A binder for this gammaproteobacterial outer membrane beta-barrel protein has to cover hydrophobic side chains without stranding the charged and polar groups that lie among them. The strands of the site mix phenylalanine, leucine and valine with aspartate and glutamate, while the adjoining loops add serines, more acids and an arginine, all of which give up water at a cost.

The target sequence is: MKVKVCASLLAFSCLPLFADSNLAVEINKTSFEDNLIEAQSNAISVTYQHSLNENFSLNGRFGISLYDDEIDGLSPRSRFSVDSLASAYVRFDAFPEQAFNVFATLGYNYVNLNVNSSAGDFGETESDLGYGIGVSYKITEDYSVYLSGETLIDDTDVEMQSYNLGFAFKF

The starting design, an 84-residue minibinder with three helices, is: QNGNHPYSRISMYAYAHYQVEYLLDKFRKEAKAKGEDVDDKKVKEKISKEILKIVKKKAKEKGFSDDNIAFIIKESKGILAALN

Here is the predicted structure of the unmutated complex.
Amino acid sequence: MKVKVCASLLAFSCLPLFADSNLAVEINKTSFEDNLIEAQSNAISVTYQHSLNENFSLNGRFGISLYDDEIDGLSPRSRFSVDSLASAYVRFDAFPEQAFNVFATLGYNYVNLNVNSSAGDFGETESDLGYGIGVSYKITEDYSVYLSGETLIDDTDVEMQSYNLGFAFKF
Amino acid sequence: QNGNHPYSRISMYAYAHYQVEYLLDKFRKEAKAKGEDVDDKKVKEKISKEILKIVKKKAKEKGFSDDNIAFIIKESKGILAALN
């Protein structure tokens, strides 16, 4: 197990055991943009949510890339990937009692980026405060689906965004 | 934005790699058209030197800082060592 996965599991284990918890699987369509390149990468993530009350929750997320993508505006000889994504955020649910709900998130994201080619590869980690909004629908009391859009990295010159489709399981 | 736009190292590496690969292919084709042996050490050194000049020139034209130009040249040399 990689150190990044262990750190996420340790963070979850430090949470109090007194409120409802959810696990979710997310498919993330991430995008990277700066003044030189635009690129996309898809990831799959697991999210642990620990409810503080009906409106607020603490969330941890860890994801890995599904496949490399081409870099827009450059030849296909270089490929971009989000090797890993880790996030810690607070989620606010506006209508937690309803099946159809709107939520907002605020937290920190850590993204391990890579560009690879026949000449080798180069990797770097980016991190920033991020935020998002989404909608969720309770299929049952224990299962829900959600869609969200978020900004992972919003630096002066670098933007990373993600559109997420998630399936959550209450336990 | 100010006139000195900071760039991420990941994007500068991708940019350098793209340029070096494109130029290497171009100069190898030109050398073959002149009847030169692209596997000859002196031909390889000439091509690498010319590529680095162009990469440096284009980085200056894009407004990269001196530190970013140094990074781009360093990585371009590594890419050339692997490919040429």
């Amino acid at each position: 197990m990689k150190v990044k996965v262990c750190a996420s599991l340790l963070a979850f284990s430090c949470l109090p055991l007194f409120a409802d918890s959810n696990l979710a699987v997310e498919i993330n369509k991430t995008s990277f943009e700066d003044n030189l390149i635009e690129a996309q990468s898809n990831a799959i993530s697991v999210t642990y949510q620990h409810s503080l009350n009906e409106n607020f929750s603490l969330n941890g997320r860890f994801g890995i890339s599904l496949y490399d993508d081409e870099i827009d505006g450059l030849s296909p000889r270089s490929r971009f990937s989000v090797d890993s994504l880790a996030s810690a955020y607070v989620r606010f649910d506006a209508f937690p009692e309803q099946a159809f709900n709107v939520f907002a998130t605020l937290g920190y994201n850590y993204v391990n980026l890579n560009v690879n080619s026949s000449a080798g590869d180069f990797g770097e980690t980016e991190s920033d405060l991020g935020y998002g909004i989404g909608v969720s629908y309770k299929i049952t009391e224990d299962y829900s689906v959600y869609l969200s859009g978020e900004t992972l990295i919003d630096d002066t010159d670098v933007e990373m965004q993600s559109y997420n489709l998630g399936f959550a399981f209450k336990f | 934005q100010n006139g000195n736009h900071p760039y991420s190292r990941i994007s500068m590496y991708a940019y350098a790699h793209y340029q070096v690969e494109y130029l290497l292919d171009k100069f190898r084709k030109e050398a073959k058209a002149k009847g030169e042996d692209v596997d000859d050490k002196k031909v390889k050194e000439k091509i690498s030197k010319e590529i680095l000049k162009i990469v440096k020139k284009k980085a200056k034209e894009k407004g990269f800082s001196d530190d970013n130009i140094a990074f781009i040249i360093k990585e371009s040399k590594g890419i050339l060592a692997a490919l040429n």

Every structure and every effect on binding described here is computed, not measured. Each mutant is made from, and compared with, the best design so far, called the parent sequence. Mutations are always in the binder, and target residues are identified as such.

The mutant Q1→T with R9→I underperforms the starting design in silico. Q1, at the N-terminus, has no stable contact, whereas R9 in helix 1 lies against target F122 and E124. Isoleucine lacks the reach and positive charge that plausibly suit this aromatic and acidic pair. However, the mutant cannot be placed reliably on the target, and the effects of the two mutations cannot be separated.

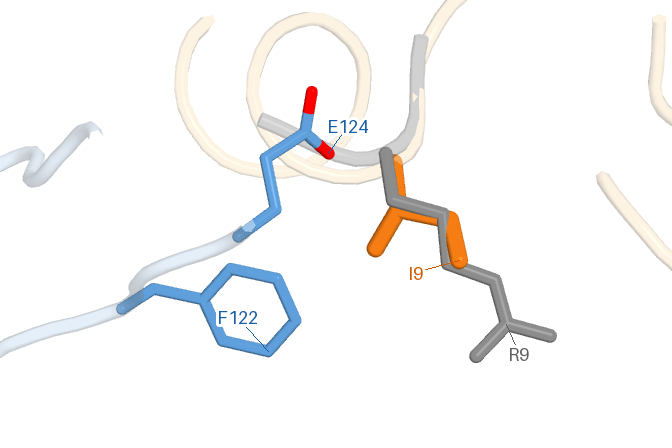
R9→I beside target F122 and E124, with the old side chain in gray, the new one in orange and target residues in blue. Each close-up shows one of several predicted models, with close polar atoms joined by dashes; the discussion ignores those that don't recur across predictions.

H5→P makes no appreciable difference in silico, and the parent sequence stays. In the N-terminal loop, H5 packs against and hydrogen-bonds to target N35 and D157. Proline cannot donate a hydrogen bond and only grazes target N35, so the histidine's contacts appear to be worth little in this pose.

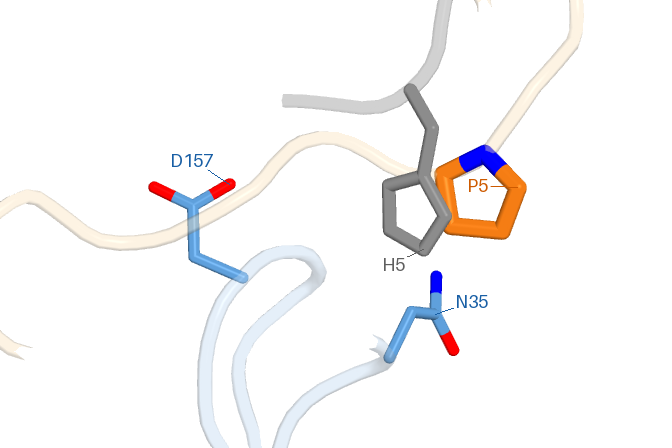
H5→P with target N35 and D157.

E21→Q with K62→R performs on a par with the parent sequence and is not kept. E21 in helix 1 forms a salt bridge with target R77 and a hydrogen bond with target S118; neutral glutamine instead bonds to the backbone of target S75. In helix 2, arginine gives up the lysine's packing against target L36. The pose shifts, bringing binder Y7 and S8 to target D157 while H5 loses contacts, so gains may offset losses.

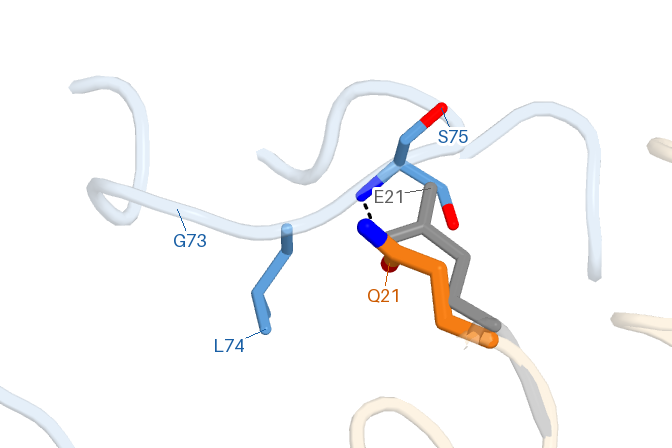
E21→Q near target G73, L74 and S75, with the old binder superimposed on the new pose.

Together, S8→H and R9→F underperform in silico. These helix 1 mutations replace a serine that hydrogen-bonds to target D34 and the arginine resting on target F122 and E124. Two adjacent rings may be hard to accommodate among the acids, but the predicted placement is too uncertain to show what either does.

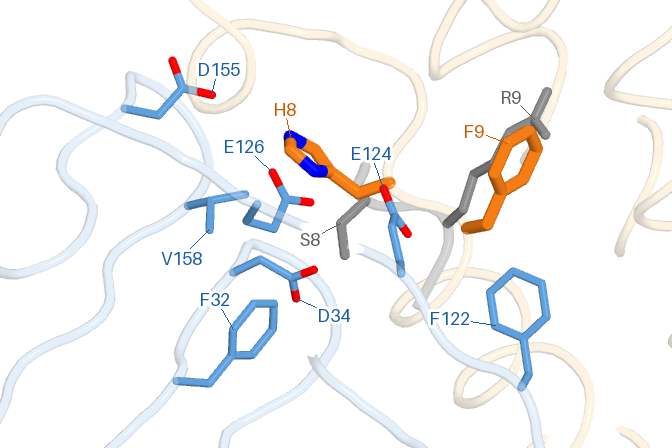
S8→H and R9→F among target F32, D34, F122, E124, E126, D155 and V158.

With E21→R and E75→R, the computed result is essentially unchanged, and neither is retained. Charge reversal at position 21 replaces the links to target R77 and S118 with a hydrogen bond to the backbone of target G73. In helix 3, R75 packs against target F122, which the glutamate only skimmed. The binder shifts again, and new contacts from its I10 to target I37, F80 and E124 may compensate for the missing salt bridge.

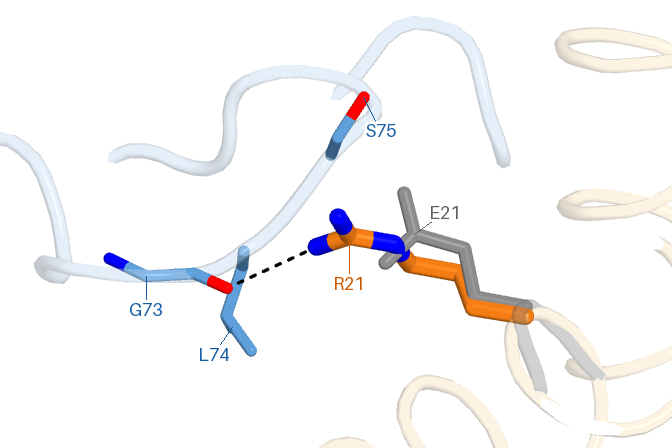
E21→R near target G73, L74 and S75, with the old binder overlaid on the new pose.

The combination of S11→F and Y18→F underperforms the parent sequence in silico. Both sit in helix 1, where S11 hydrogen-bonds to target D34 and fits against target L36 and I37, and Y18 leans on target L74 and S75. Each mutation removes a hydroxyl, and the first adds considerable bulk. Crowding at position 11 is a reasonable suspicion, though there is no dependable pose to check it against.

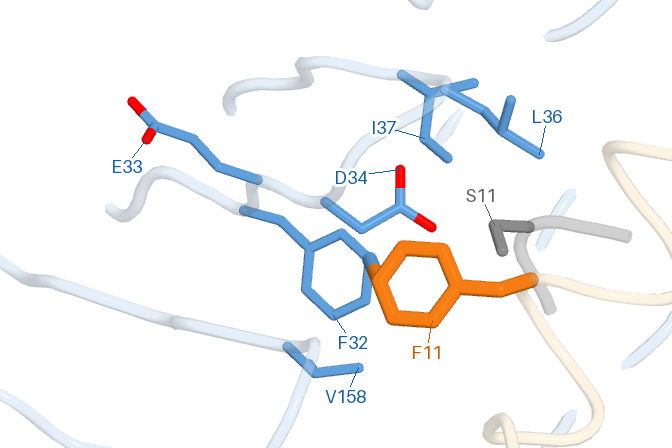
S11→F with target F32, E33, D34, L36, I37 and V158.

The combination of Y7→F and I10→V outperforms the parent sequence in silico and replaces it. Y7, early in helix 1, lies on target loop residues N35 and L36. F7 occupies a different site on the strands, formed by target F32, V111, L113, I153, V158 and M160 together with E124 through E126. Losing the hydroxyl plausibly lets the ring enter this largely hydrophobic patch without burying a polar group. The smaller V10 keeps the isoleucine's contacts with target L113, V115, F122 and G123 but leaves target F32 and N114, perhaps making room for the ring. Binder H5 also moves, toward target E126 and D155. Either mutation, or both, could account for the gain.

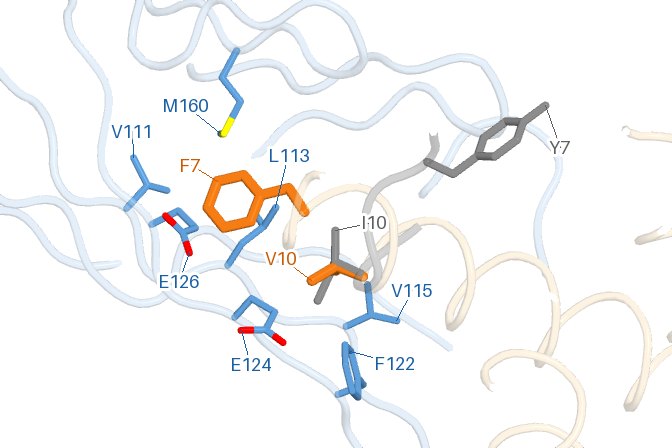
Y7→F and I10→V with target V111, L113, V115, F122, E124, E126 and M160.

In helix 3, F71→Y with E75→W gives a mutant that underperforms in silico. F71 packs against target F122, while tyrosine has no persistent contact. Tryptophan does settle on target F122, which E75 hardly reached, but the exchange apparently does not pay. Binder N4 also loses its backbone hydrogen bond to target D157, and binder Y13 its packing against target D121.

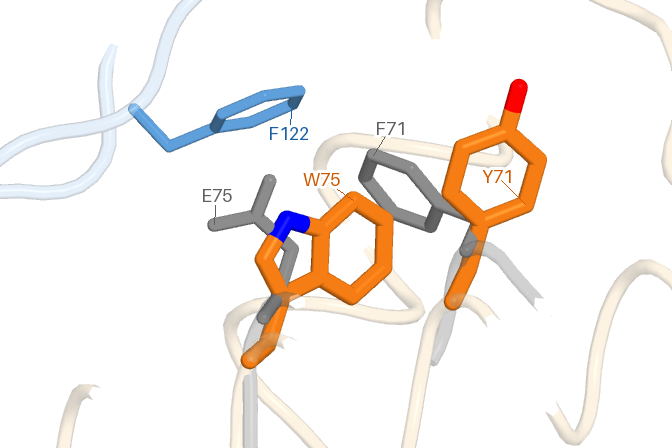
F71→Y and E75→W around target F122.

Y18→W comes out level with the parent sequence and is not carried forward. Tyrosine touches target L74 and S75, whereas the larger indole keeps only S75. Extra aromatic surface seems to buy nothing at this loop.

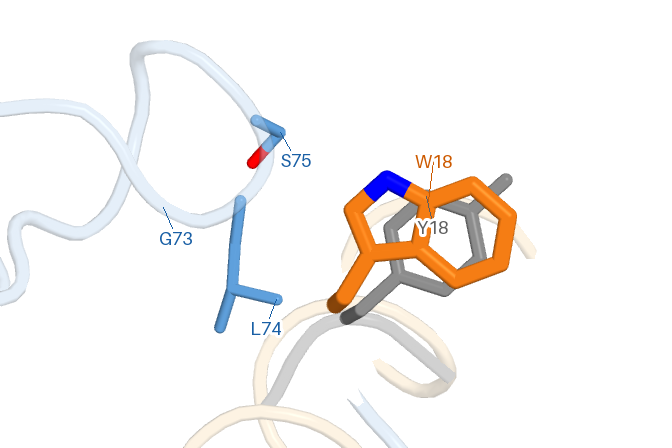
Y18→W beside target G73, L74 and S75.

G3→Y with S8→N outperforms in silico, and both join the parent sequence. In the N-terminal loop, G3 offers a backbone hydrogen bond to target D157; tyrosine instead covers target N35 and L36, the surface that position 7 has vacated. S8 by now only brushes the target, while the longer asparagine hydrogen-bonds to target D34 and the backbone of target D157. An amide, able to donate and accept, is well suited to such bridging. Binder Y13 also gains a bond to the backbone of target D121. Each mutation's share of the benefit is unresolved.

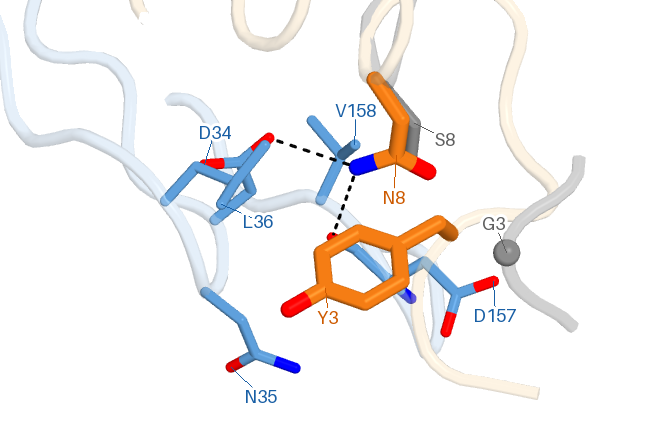
G3→Y and S8→N with target D34, N35, L36, D157 and V158.

N2→Q is neutral in silico, so the parent sequence stands. N2 sits at the fringe of target N35 and D157, and glutamine finds no lasting partner, as might be expected near a chain end. A new hydrogen bond from binder H17 to target S118 brings no evident advantage.

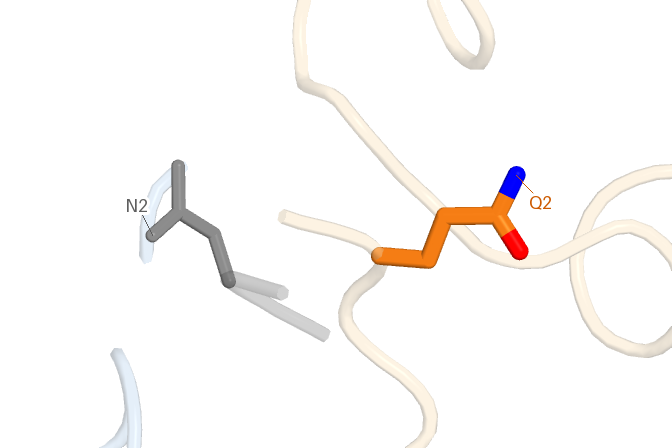
N2→Q, with the old binder superimposed on the new pose and no target residue near enough to draw.

H5→P with F7→Y underperforms in silico by a wide margin. Proline loses the histidine's packing against target E126, D155 and V158. With its hydroxyl restored, residue 7 leaves the hydrophobic patch and returns to target N35 and L36, which binder Y3 no longer touches. Because V10 is still present, this supports the idea that occupying the patch depends on phenylalanine. The proline may share the blame, however: it was harmless earlier, but H5 then had different partners.

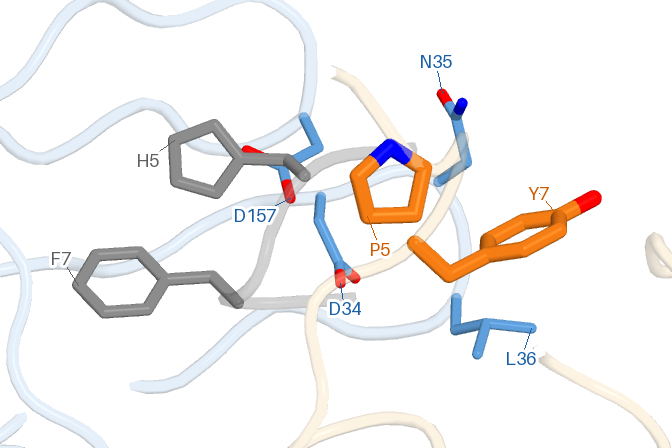
H5→P and F7→Y near target D34, N35, L36 and D157, with the old binder overlaid on the new pose.

The mutant carrying Y15→V and F71→L underperforms in silico. Y15 in helix 1 rests on target L36, which valine scarcely reaches, and leucine in helix 3 fails to keep the contact of F71 with target F122. Both smaller side chains seem to leave hydrophobic surface uncovered. Binder N4 and N8 also lose hydrogen bonds to target D157, and a new salt bridge between binder R9 and target E124 does not rescue the mutant.

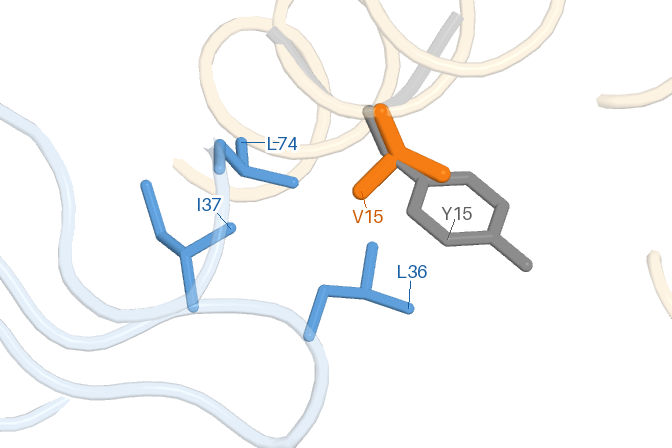
Y15→V with target L36, I37 and L74.

On its own, H17→S outperforms the parent sequence in silico and is kept. H17 in helix 1 packs against target R77 and S117 and hydrogen-bonds to target S78 and S117, whereas serine makes only glancing contact with those two serines. The local contacts therefore do not explain the gain. A smaller residue may let the helix seat better: the backbone of binder A14 now bonds to target S78, and binder Y3 and N8 gain contacts with target D157, although others, including that of F7 with target I153, are lost.

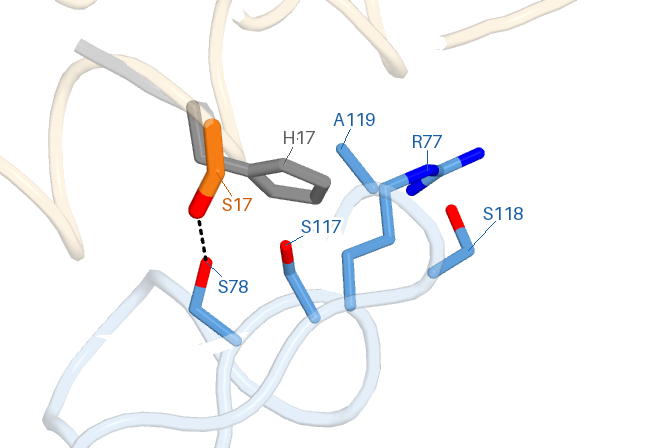
H17→S among target R77, S78, S117, S118 and A119.

Pairing E21→K with K62→R yields a mutant that underperforms in silico. Lysine still lies against target R77, but it loses the glutamate's hydrogen bonds to target S118 and puts like charges side by side. R62 adds a bond to the backbone of target N35 while giving up packing on target N35 and L36. Charge alone is a doubtful explanation, since arginine at position 21 was tolerated earlier in a shifted pose. The lost bond from binder N8 to target D157 may also matter.

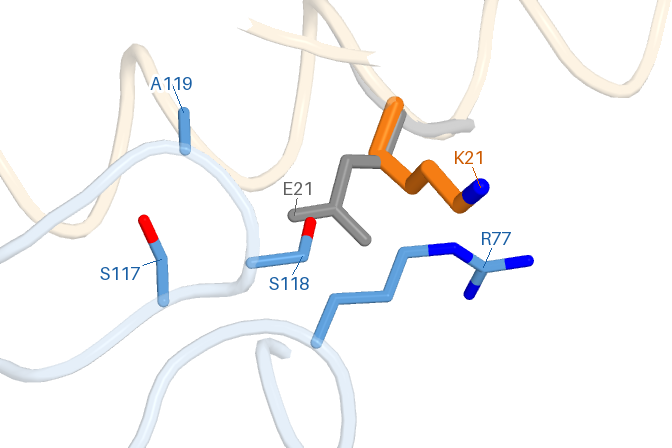
E21→K with target R77, S117, S118 and A119.

Y3→G with E21→D underperforms the parent sequence in silico. Glycine trades the ring's packing on target N35 and D157 for a backbone hydrogen bond to the latter. Aspartate forms a salt bridge with target R77 but, perhaps because it is shorter, misses target S118. Binder N8 again loses a bond to target D157. Whichever mutation is responsible, the salt bridge does not make up the difference.

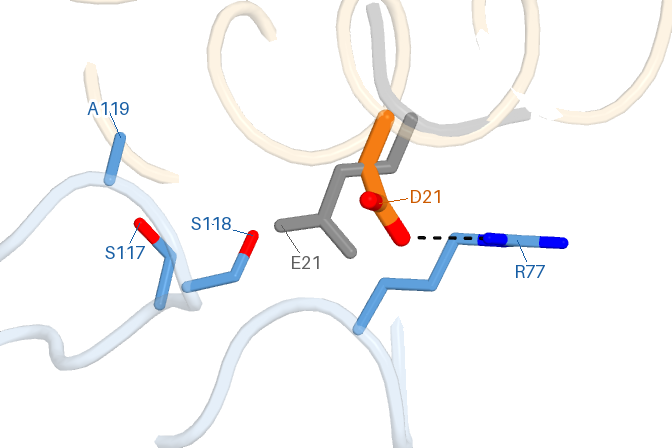
E21→D with target R77, S117, S118 and A119.

With Y18→T and L83→M, the mutant outperforms in silico and becomes the parent sequence. Y18 packs against target L74 and R77; threonine packs against target L74 and S75 and hydrogen-bonds to the S75 backbone. Its methyl and short hydroxyl seem well matched to a loop offering both a leucine and exposed backbone. Binder E21 switches its hydrogen bonding from target S118 to S75, where binder Y22 now also packs. Near the C-terminus, methionine keeps the leucine's contact with target A119 but not with target S118. The contacts point toward threonine as the cause, but it is not tested alone.

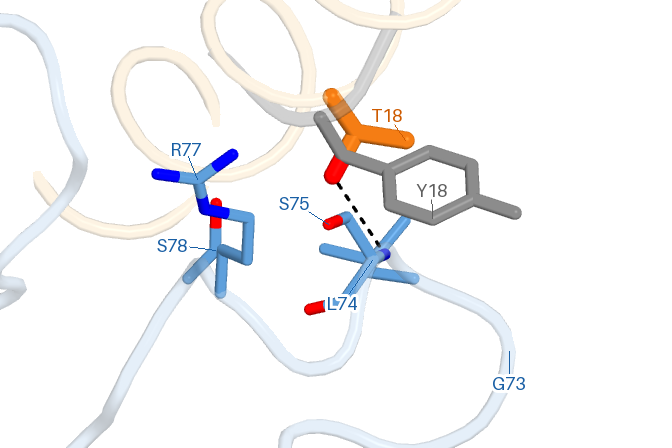
Y18→T beside target G73, L74, S75, R77 and S78.

That mutant is the best design overall, carrying G3→Y, Y7→F, S8→N, I10→V, H17→S, Y18→T and L83→M. It far outperforms the starting design in silico, and its interface is predicted with confidence.

Its sequence is: QNYNHPFNRVSMYAYASTQVEYLLDKFRKEAKAKGEDVDDKKVKEKISKEILKIVKKKAKEKGFSDDNIAFIIKESKGILAAMN

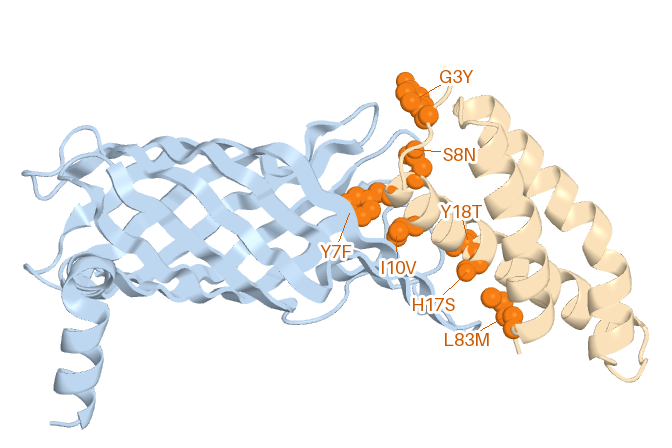
The whole final complex, with the target in pale blue, the binder in pale orange and side chains that differ from the start as orange spheres.

The predictions favor a binder whose first helix carries the interface, anchored by phenylalanine at position 7 in the patch around target F32, V111, L113, V158 and M160. Beside it, a compact valine at 10 and a tyrosine at 13 cover target V115 and F122. The target's D34 and D157 are met by modest hydrogen-bonding side chains, with asparagine at 8 reaching both and serine at 11 reaching D34. Aromatic rings are favored around the edges: binder Y3 on target N35 and D157, Y15 on target L36, and F71 on target F122. Where the helix passes target S75 and S117, small hydroxyl residues are preferred at 17 and 18, with the clearest evidence for serine at 17. No replacement tried improves on glutamate at 21, though its salt bridge appears dispensable.

The predictions argue against tyrosine at 7, bulky rings at 8 and 11, hydrophobic replacements for R9, and smaller side chains at 3, 15 and 71. Each of these cautions comes from a double mutant, so none is established for the single position.